Nanobody mutations against Rickettsia ribosomal protein L29

Target, 50S ribosomal protein L29 from an unclassified Rickettsia: MTDLKSLKKEVVHKTIEELNKNLIFFKKELFNLRFQQTLGELKNTSRFSFVKKSIARINTELTKRSESEEY

Starting binder, a nanobody (VHH) of 120 residues: QVQLQESGGGLVQPGGSLRLSCAASGSIASNNLMGWYRQTPGNQRELVATILSGGTTYYADSLKGRFTISRENAENTVYLQMNSLKPEDTAIYYCKYVDMDSIDDDYLYWGQGTQVTVSS

Folding the sequences together gives this model.
Amino acid sequence: MTDLKSLKKEVVHKTIEELNKNLIFFKKELFNLRFQQTLGELKNTSRFSFVKKSIARINTELTKRSESEEY
Amino acid sequence: QVQLQESGGGLVQPGGSLRLSCAASGSIASNNLMGWYRQTPGNQRELVATILSGGTTYYADSLKGRFTISRENAENTVYLQMNSLKPEDTAIYYCKYVDMDSIDDDYLYWGQGTQVTVSS
Repeated sequence: MTDLKSLKKEVVHKTIEELNKNLIFFKKELFNLRFQQTLGELKNTSRFSFVKKSIARINTELTKRSESEEY
Repeated sequence: QVQLQESGGGLVQPGGSLRLSCAASGSIASNNLMGWYRQTPGNQRELVATILSGGTTYYADSLKGRFTISRENAENTVYLQMNSLKPEDTAIYYCKYVDMDSIDDDYLYWGQGTQVTVSS
């Protein structure tokens, strides 16, 4: 299981294309986990938290790169 | 922020029908879930039915065939048609809204609840 510390290191070295692929993957997982939570079937609450934080980390990196291009 | 306005509860005889409505207003996400839960004293809220903005529905097994959930996306309103009501359906019915894509804490909203009482 990738922890947030490892994710932070990996994100700065990935291409924009790789980051967008990861973002799509995590957003699909978020939808499934949130649906499970809504039905009262969610078992893995730590995974739910990790997925939310991973999306936030990737969005931060993508935003940081778009601001660099503007300079 | 999302506000939910429930209506349609009340007193009904066994075998009767009620239609609950829940209108959502505010910042409505395109990918959302709305649904109905119910609660009796001393128990946790129990799922009744949910419907995704795309139209996919889910029902609690004990209620299938008697209850139908539907939605009108243009008005951000969900309906619960309750038929063949029994005394054991007596509960407070709560509307729920979920932003399915949110990573923020403000992804989930509940209505204030509407009382349904099934009594002879």

The site is mostly helical. Binder N31, L33, L52, Y58 and M100 cover a largely hydrophobic patch formed by target F31, F35, T38 and L39, and framework Y37 hydrogen-bonds to the backbone of target T38. The binder's CDR3 loop gathers around target R34 and sets I103 against target K52, I55 and A56. Numbering is sequential along each chain, with no antibody scheme applied. All structures and binding effects here are model predictions, and experiments might show otherwise.

The template is the best design so far, initially the starting binder. The first candidate carries D101R and S102D, and its complex is predicted to be far weaker than the template's. Originally, D101 grazes target L30 and R34, and the S102 backbone hydrogen-bonds to that same arginine. The candidate has no reliable pose. A new positive charge near target R34 may be unfavorable, but the two mutations cannot be separated.

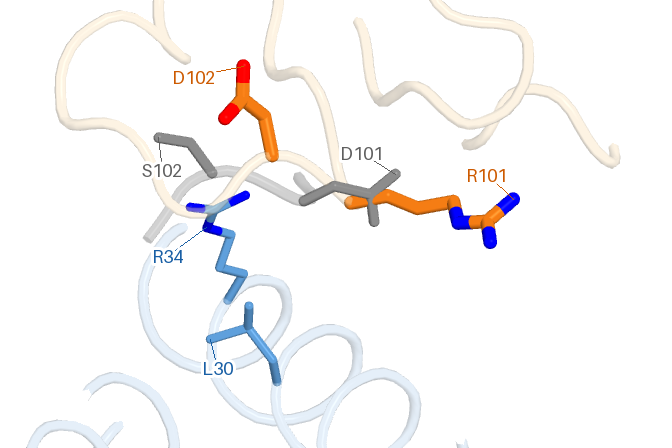
Binder D101R and S102D beside target L30 and R34, with old side chains in gray, new ones in orange and target residues in blue. Dashes in these pictures mark polar contacts in a single prediction; the description keeps to bonds found in a majority of the models.

S102V with I103F, set against the template, is predicted to bind far more weakly. Valine removes the serine hydroxyl, and phenylalanine puts a rigid ring where I103 fits against target K52, I55 and A56. Crowding is plausible, though the placement is too uncertain to show it.

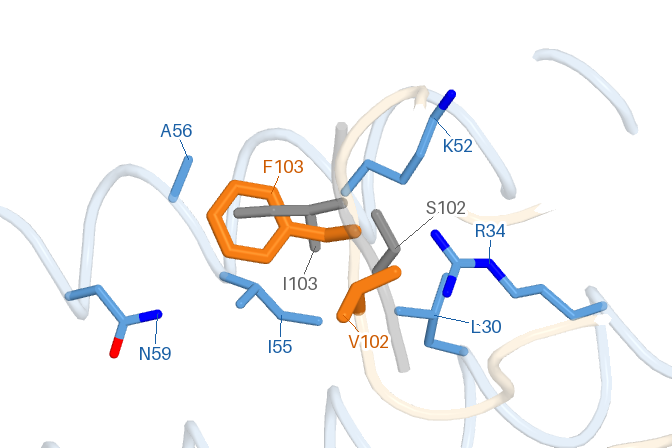
Binder S102V and I103F with target L30, R34, K52, I55, A56 and N59.

After L52V, Y58L and D99G, the binder is expected to hold far more loosely. The mutations shorten the side chains covering target F31, F35 and L39, and add flexibility where the backbone bonds to target R34. Any of these could contribute, and no dependable pose emerges.

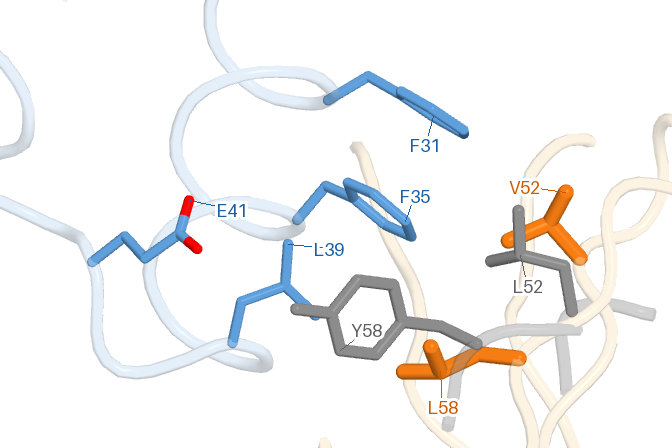
Binder L52V and Y58L with target F31, F35, L39 and E41.

If D101Y is applied, predicted binding goes up. Where aspartate only brushes target L30 and R34, tyrosine rests against target K27 and F31, while binder N31 loses its contact with the latter. An aromatic ring likely suits both the phenyl ring and the lysine's hydrocarbon stem. D101Y enters the template.

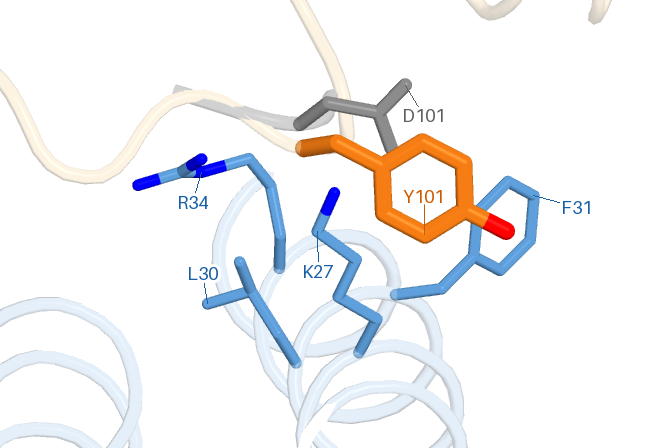
Binder D101Y with target K27, L30, F31 and R34.

For N32D with D99R, modelled binding improves. Position 32 has no lasting target contact before or after, and position 99 keeps its backbone hydrogen bond to target R34, while binder M100 loses one to that residue. These contacts do not explain the gain. Both mutations are carried forward.

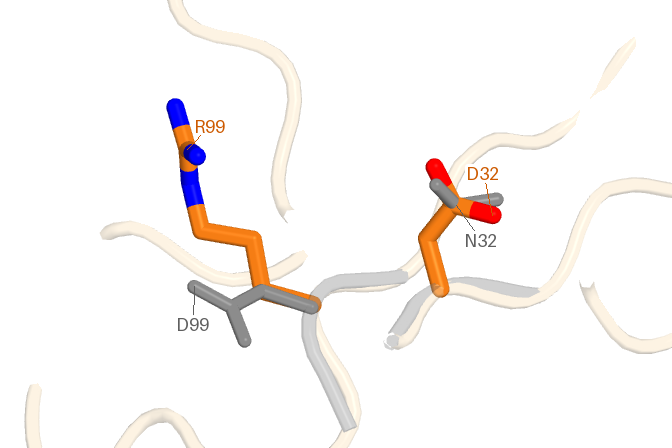
Binder N32D and D99R, with no target residue near enough to draw.

The complex with Y58L and I103F is predicted to be far less tight than the template's. One mutation removes the ring lying on target L39, and the other adds a ring by target K52, I55 and A56. The new pose is unresolved. Each has appeared in another weakened candidate, but neither alone.

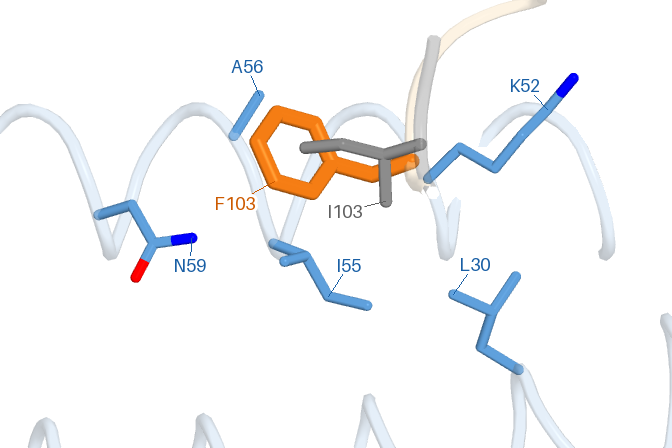
Binder I103F with target L30, K52, I55, A56 and N59.

Next come D104S, Y107A and L108D versus the template: the candidate is computed to bind tighter. A107 only skims target R34, where tyrosine packed, D108 lightly reaches target Q37, and position 104 remains without steady contact. Elsewhere, binder L47 meets target L39, V98 meets target T38, and M100 regains its backbone bond to target R34. The binder may be seating better as a whole. All three mutations join the template.

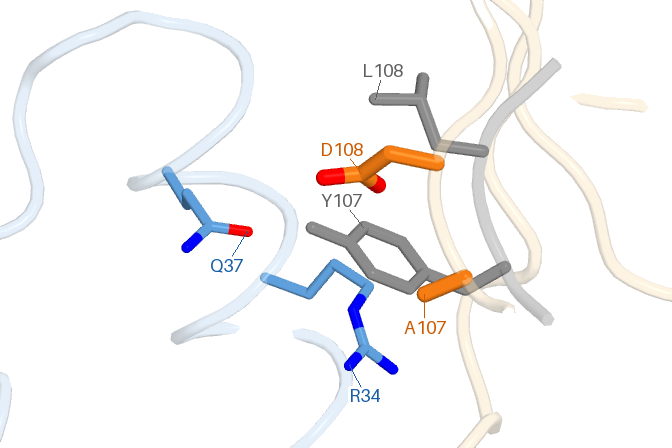
Binder Y107A and L108D with target R34 and Q37.

After S102W, the binder is predicted to bind more loosely. The backbone bond to target R34 survives, L52 gains contact with target F35, and Y58 gains a hydrogen bond to target E41. The contacts leave the decline unexplained, although a bulky indole may be awkward for the loop.

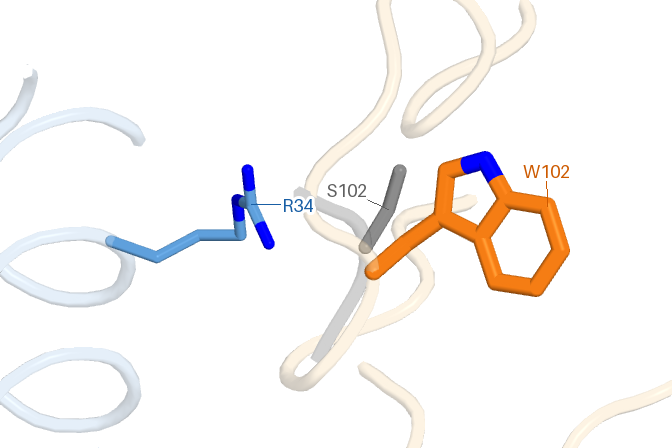
Binder S102W with target R34.

If T50H and L52S are applied, computed binding drops steeply. Histidine settles against target F35, which threonine only grazed, but serine gives up leucine's hold on target F31. Binder L33 also leaves target F35, and L47 leaves target L39. Poorer cover of the hydrophobic patch is a likely cause.

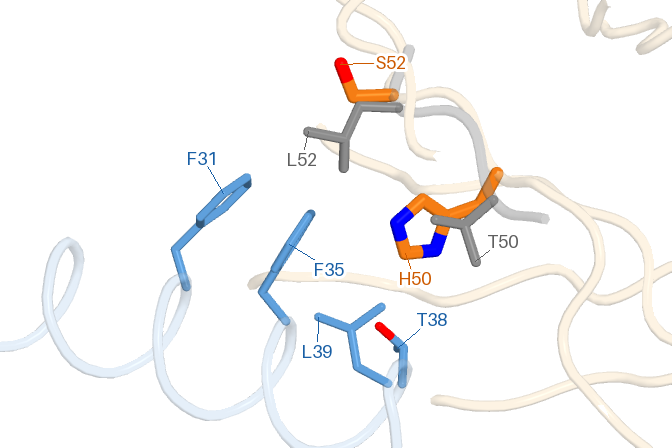
Binder T50H and L52S with target F31, F35, T38 and L39.

For L33G with Y101R, predicted binding deteriorates sharply. Glycine deletes the side chain lying on target F35 and T38, and arginine replaces the ring beside target K27 and F31 with a positive charge. Lost packing and repulsion from the lysine are both plausible, with no trustworthy pose to check.

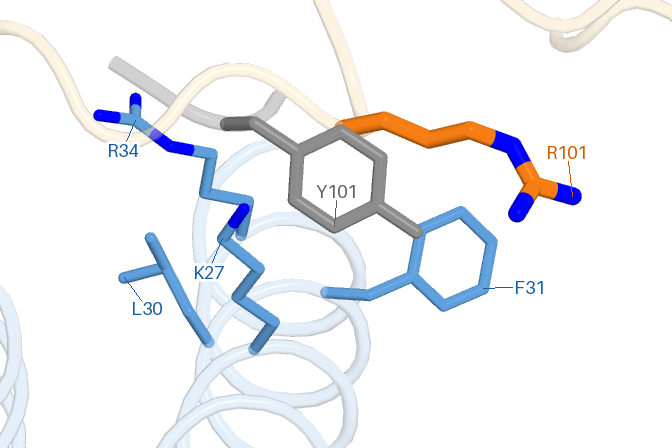
Binder Y101R with target K27, L30, F31 and R34.

The complex with T50M and S102Y is modelled as much weaker than the template's. Methionine trades threonine's faint contacts with target F35 and L39 for packing against target T38, and Y102 retains the backbone bond to target R34. However, V98 loses target T38 and Y58 loses target L39, suggesting that the added bulk displaces existing contacts.

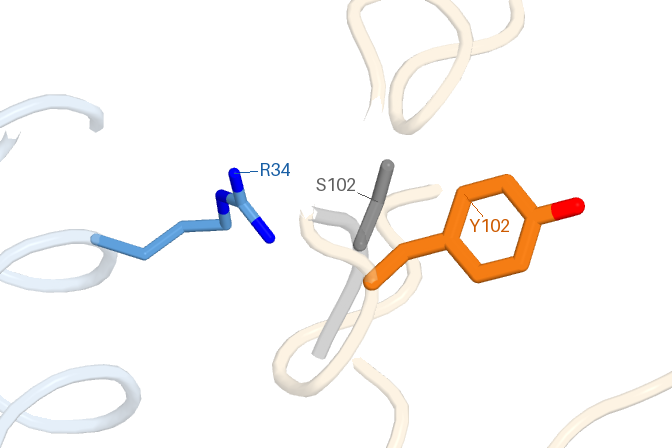
Binder S102Y with target R34.

The reversion Y101D, compared with the template, is predicted to bind far more weakly. Packing against target K27 and F31 dwindles to glancing contact with target L30 and F31. V98 also loses target T38, and M100 its backbone bond to target R34. A short, charged side chain appears to be a poor substitute for the ring.

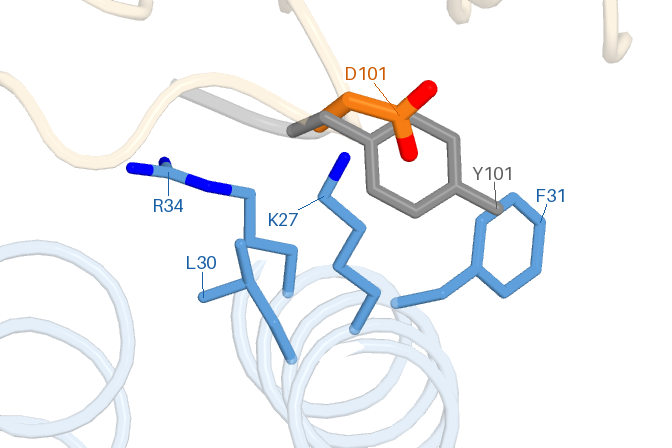
Binder Y101D with target K27, L30, F31 and R34.

After Y58F, the binder is expected to bind about as before. Either ring lies against target L39, so the hydroxyl seems to add little. The template keeps Y58.

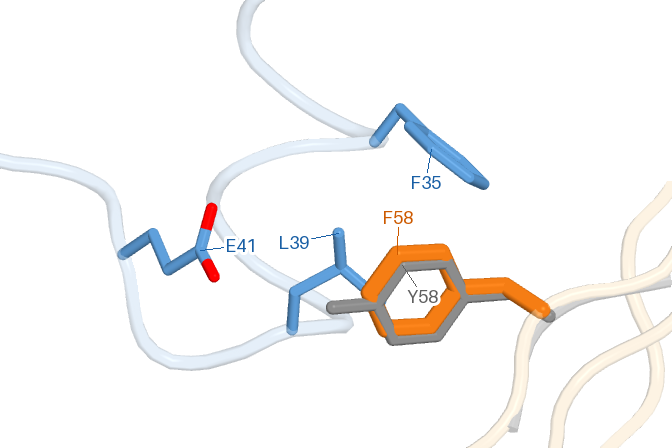
Binder Y58F with target F35, L39 and E41.

If L33I, L52I and Y58W are applied, predicted binding falls a long way. I52 adds target F35 to its contact with target F31, and W58 stays on target L39. I33 keeps target T38, but both it and M100 lose target F35, while V98 loses target T38. All three replacements are hydrophobic, which points to shape as the difficulty.

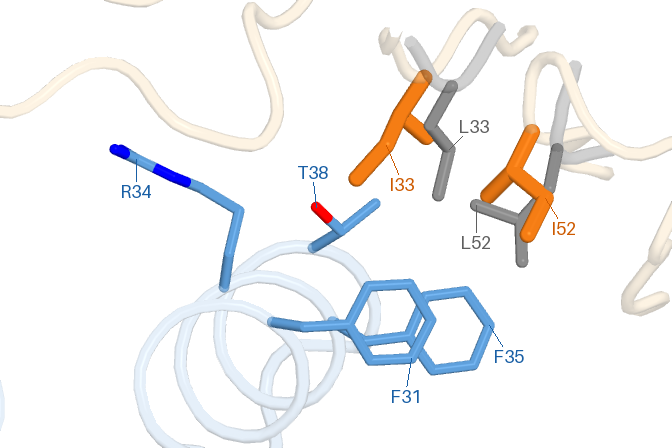
Binder L33I and L52I with target F31, R34, F35 and T38.

For Y101I, computed binding deteriorates. Isoleucine still reaches target K27 and F31, and the loss is smaller than with aspartate. Nonpolar bulk apparently supplies part of what this position needs, with the broad, flat tyrosine fitting better.

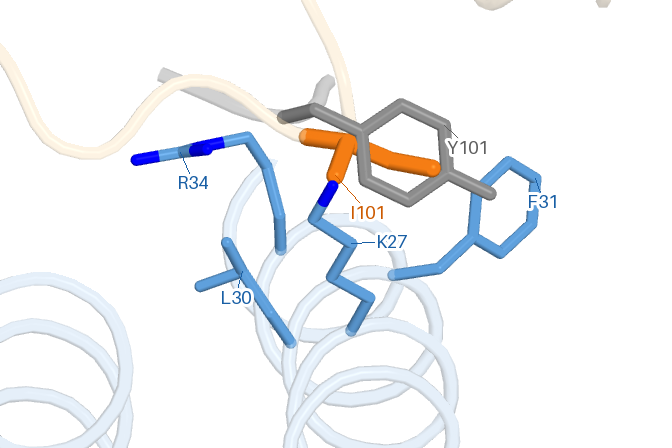
Binder Y101I with target K27, L30, F31 and R34.

The complex with L33M, Y101N and I103L is predicted to be far looser than the template's. M33 holds target T38 but loses target F35. N101 leaves target K27 and merely brushes target L30, F31 and R34, while L103 keeps target I55 and A56 but loses target K52. Renewed contacts from N31 to target F31 and from L52 to target F35 apparently cannot compensate.

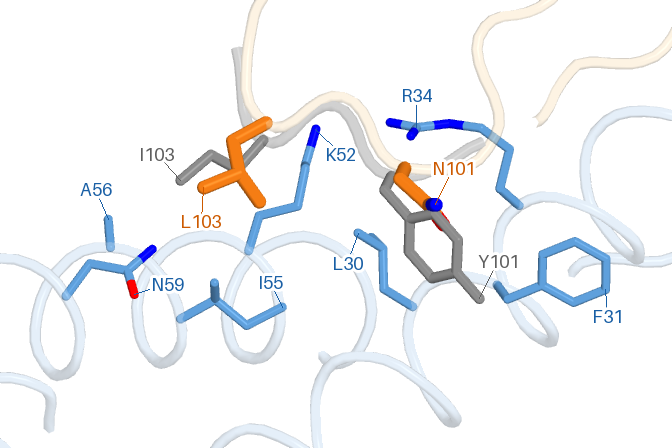
Binder Y101N and I103L with target L30, F31, R34, K52, I55, A56 and N59.

Now L33I alone versus the template: the candidate is computed to bind much more weakly. Like leucine, isoleucine contacts target F35 and T38, and L52 even gains target F35. Yet V98 loses target T38 and M100 loses target F35, as in the earlier combination containing L33I. Branching closer to the backbone may disturb how CDR3 sits.

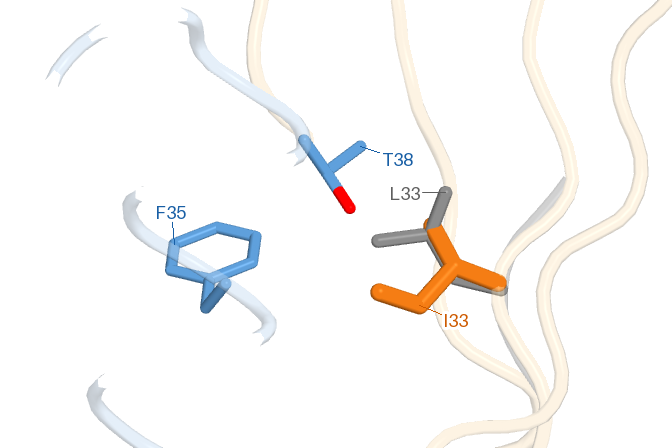
Binder L33I with target F35 and T38.

After I103Q and A107Q, the binder is expected to hold far less tightly. Q103 keeps target K52 and I55 but loses target A56, and Q107 lacks alanine's light contact with target R34. A polar amide probably suits the nonpolar surface around position 103 poorly, though its effect is not isolated.

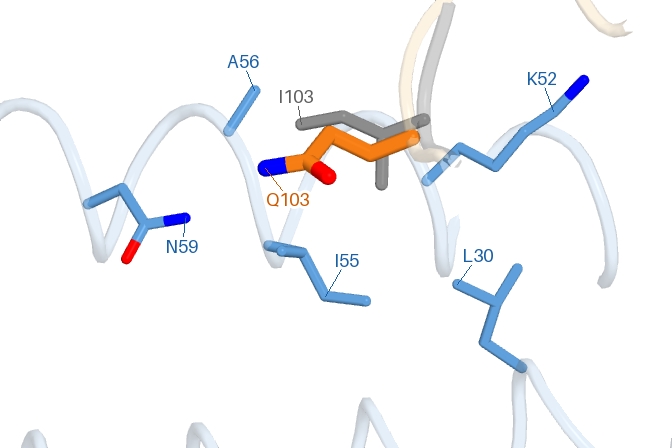
Binder I103Q with target L30, K52, I55, A56 and N59.

If Y101A, S102G and A107L are applied, modelled binding goes down sharply. A101 exchanges packing against target K27 and F31 for a backbone bond to target R34. G102 keeps its own bond to that arginine and L107 packs against it, but V98 and R99 lose their contacts with it. Removing the ring and loosening the backbone may rearrange the loop.

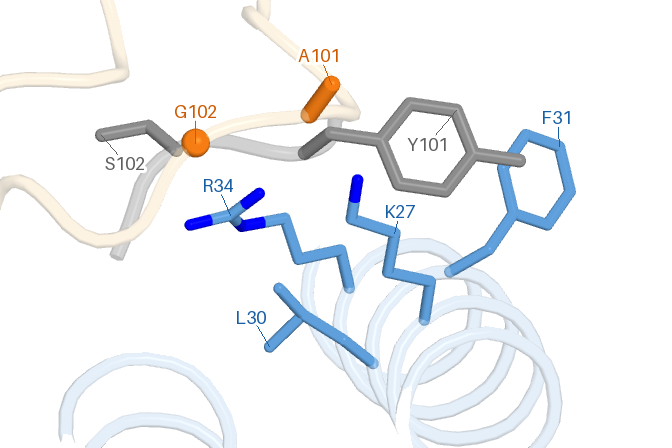
Binder Y101A and S102G with target K27, L30, F31 and R34.

The best design carries N32D, D99R, D101Y, D104S, Y107A and L108D. It is predicted to bind far better than the starting binder, and its interface is modelled with confidence.

Final sequence: QVQLQESGGGLVQPGGSLRLSCAASGSIASNDLMGWYRQTPGNQRELVATILSGGTTYYADSLKGRFTISRENAENTVYLQMNSLKPEDTAIYYCKYVRMYSISDDADYWGQGTQVTVSS

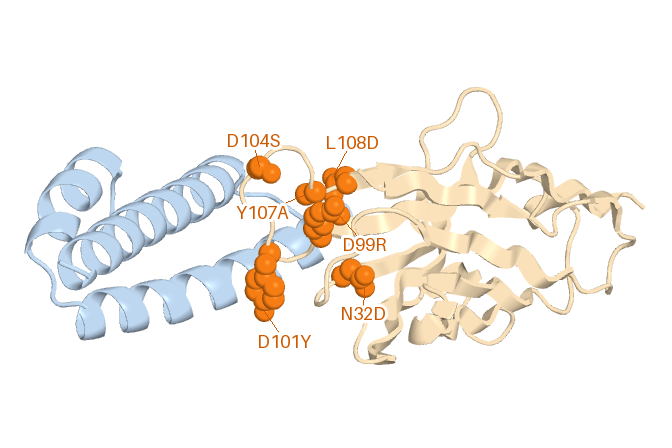
The whole final complex, with the target in pale blue, the binder in pale orange and side chains that differ from the start as orange spheres.

The predictions favor closely fitted nonpolar cover over target F31, F35, T38 and L39, supplied by binder L33, L47, L52, Y58, V98 and M100, with Y37 bonding to the backbone of target T38. Single mutations give the clearest preferences: tyrosine at binder 101 against target K27 and F31, leucine over isoleucine at 33, and serine over tryptophan at 102. Tyrosine and phenylalanine serve about equally at 58.

The favored design also holds target R34 through the backbones of binder 99, 100 and 102, and keeps I103 against target K52, I55 and A56. Support for L52 and I103 comes only from combined mutations, as does support for D32 with R99 and for S104 with A107 and D108. The predictions argue against a short polar residue at binder 101 and a large ring at 102, and, less certainly, against aromatic or polar replacements at 103. They also disfavor gaining one contact at the cost of established packing on the hydrophobic patch.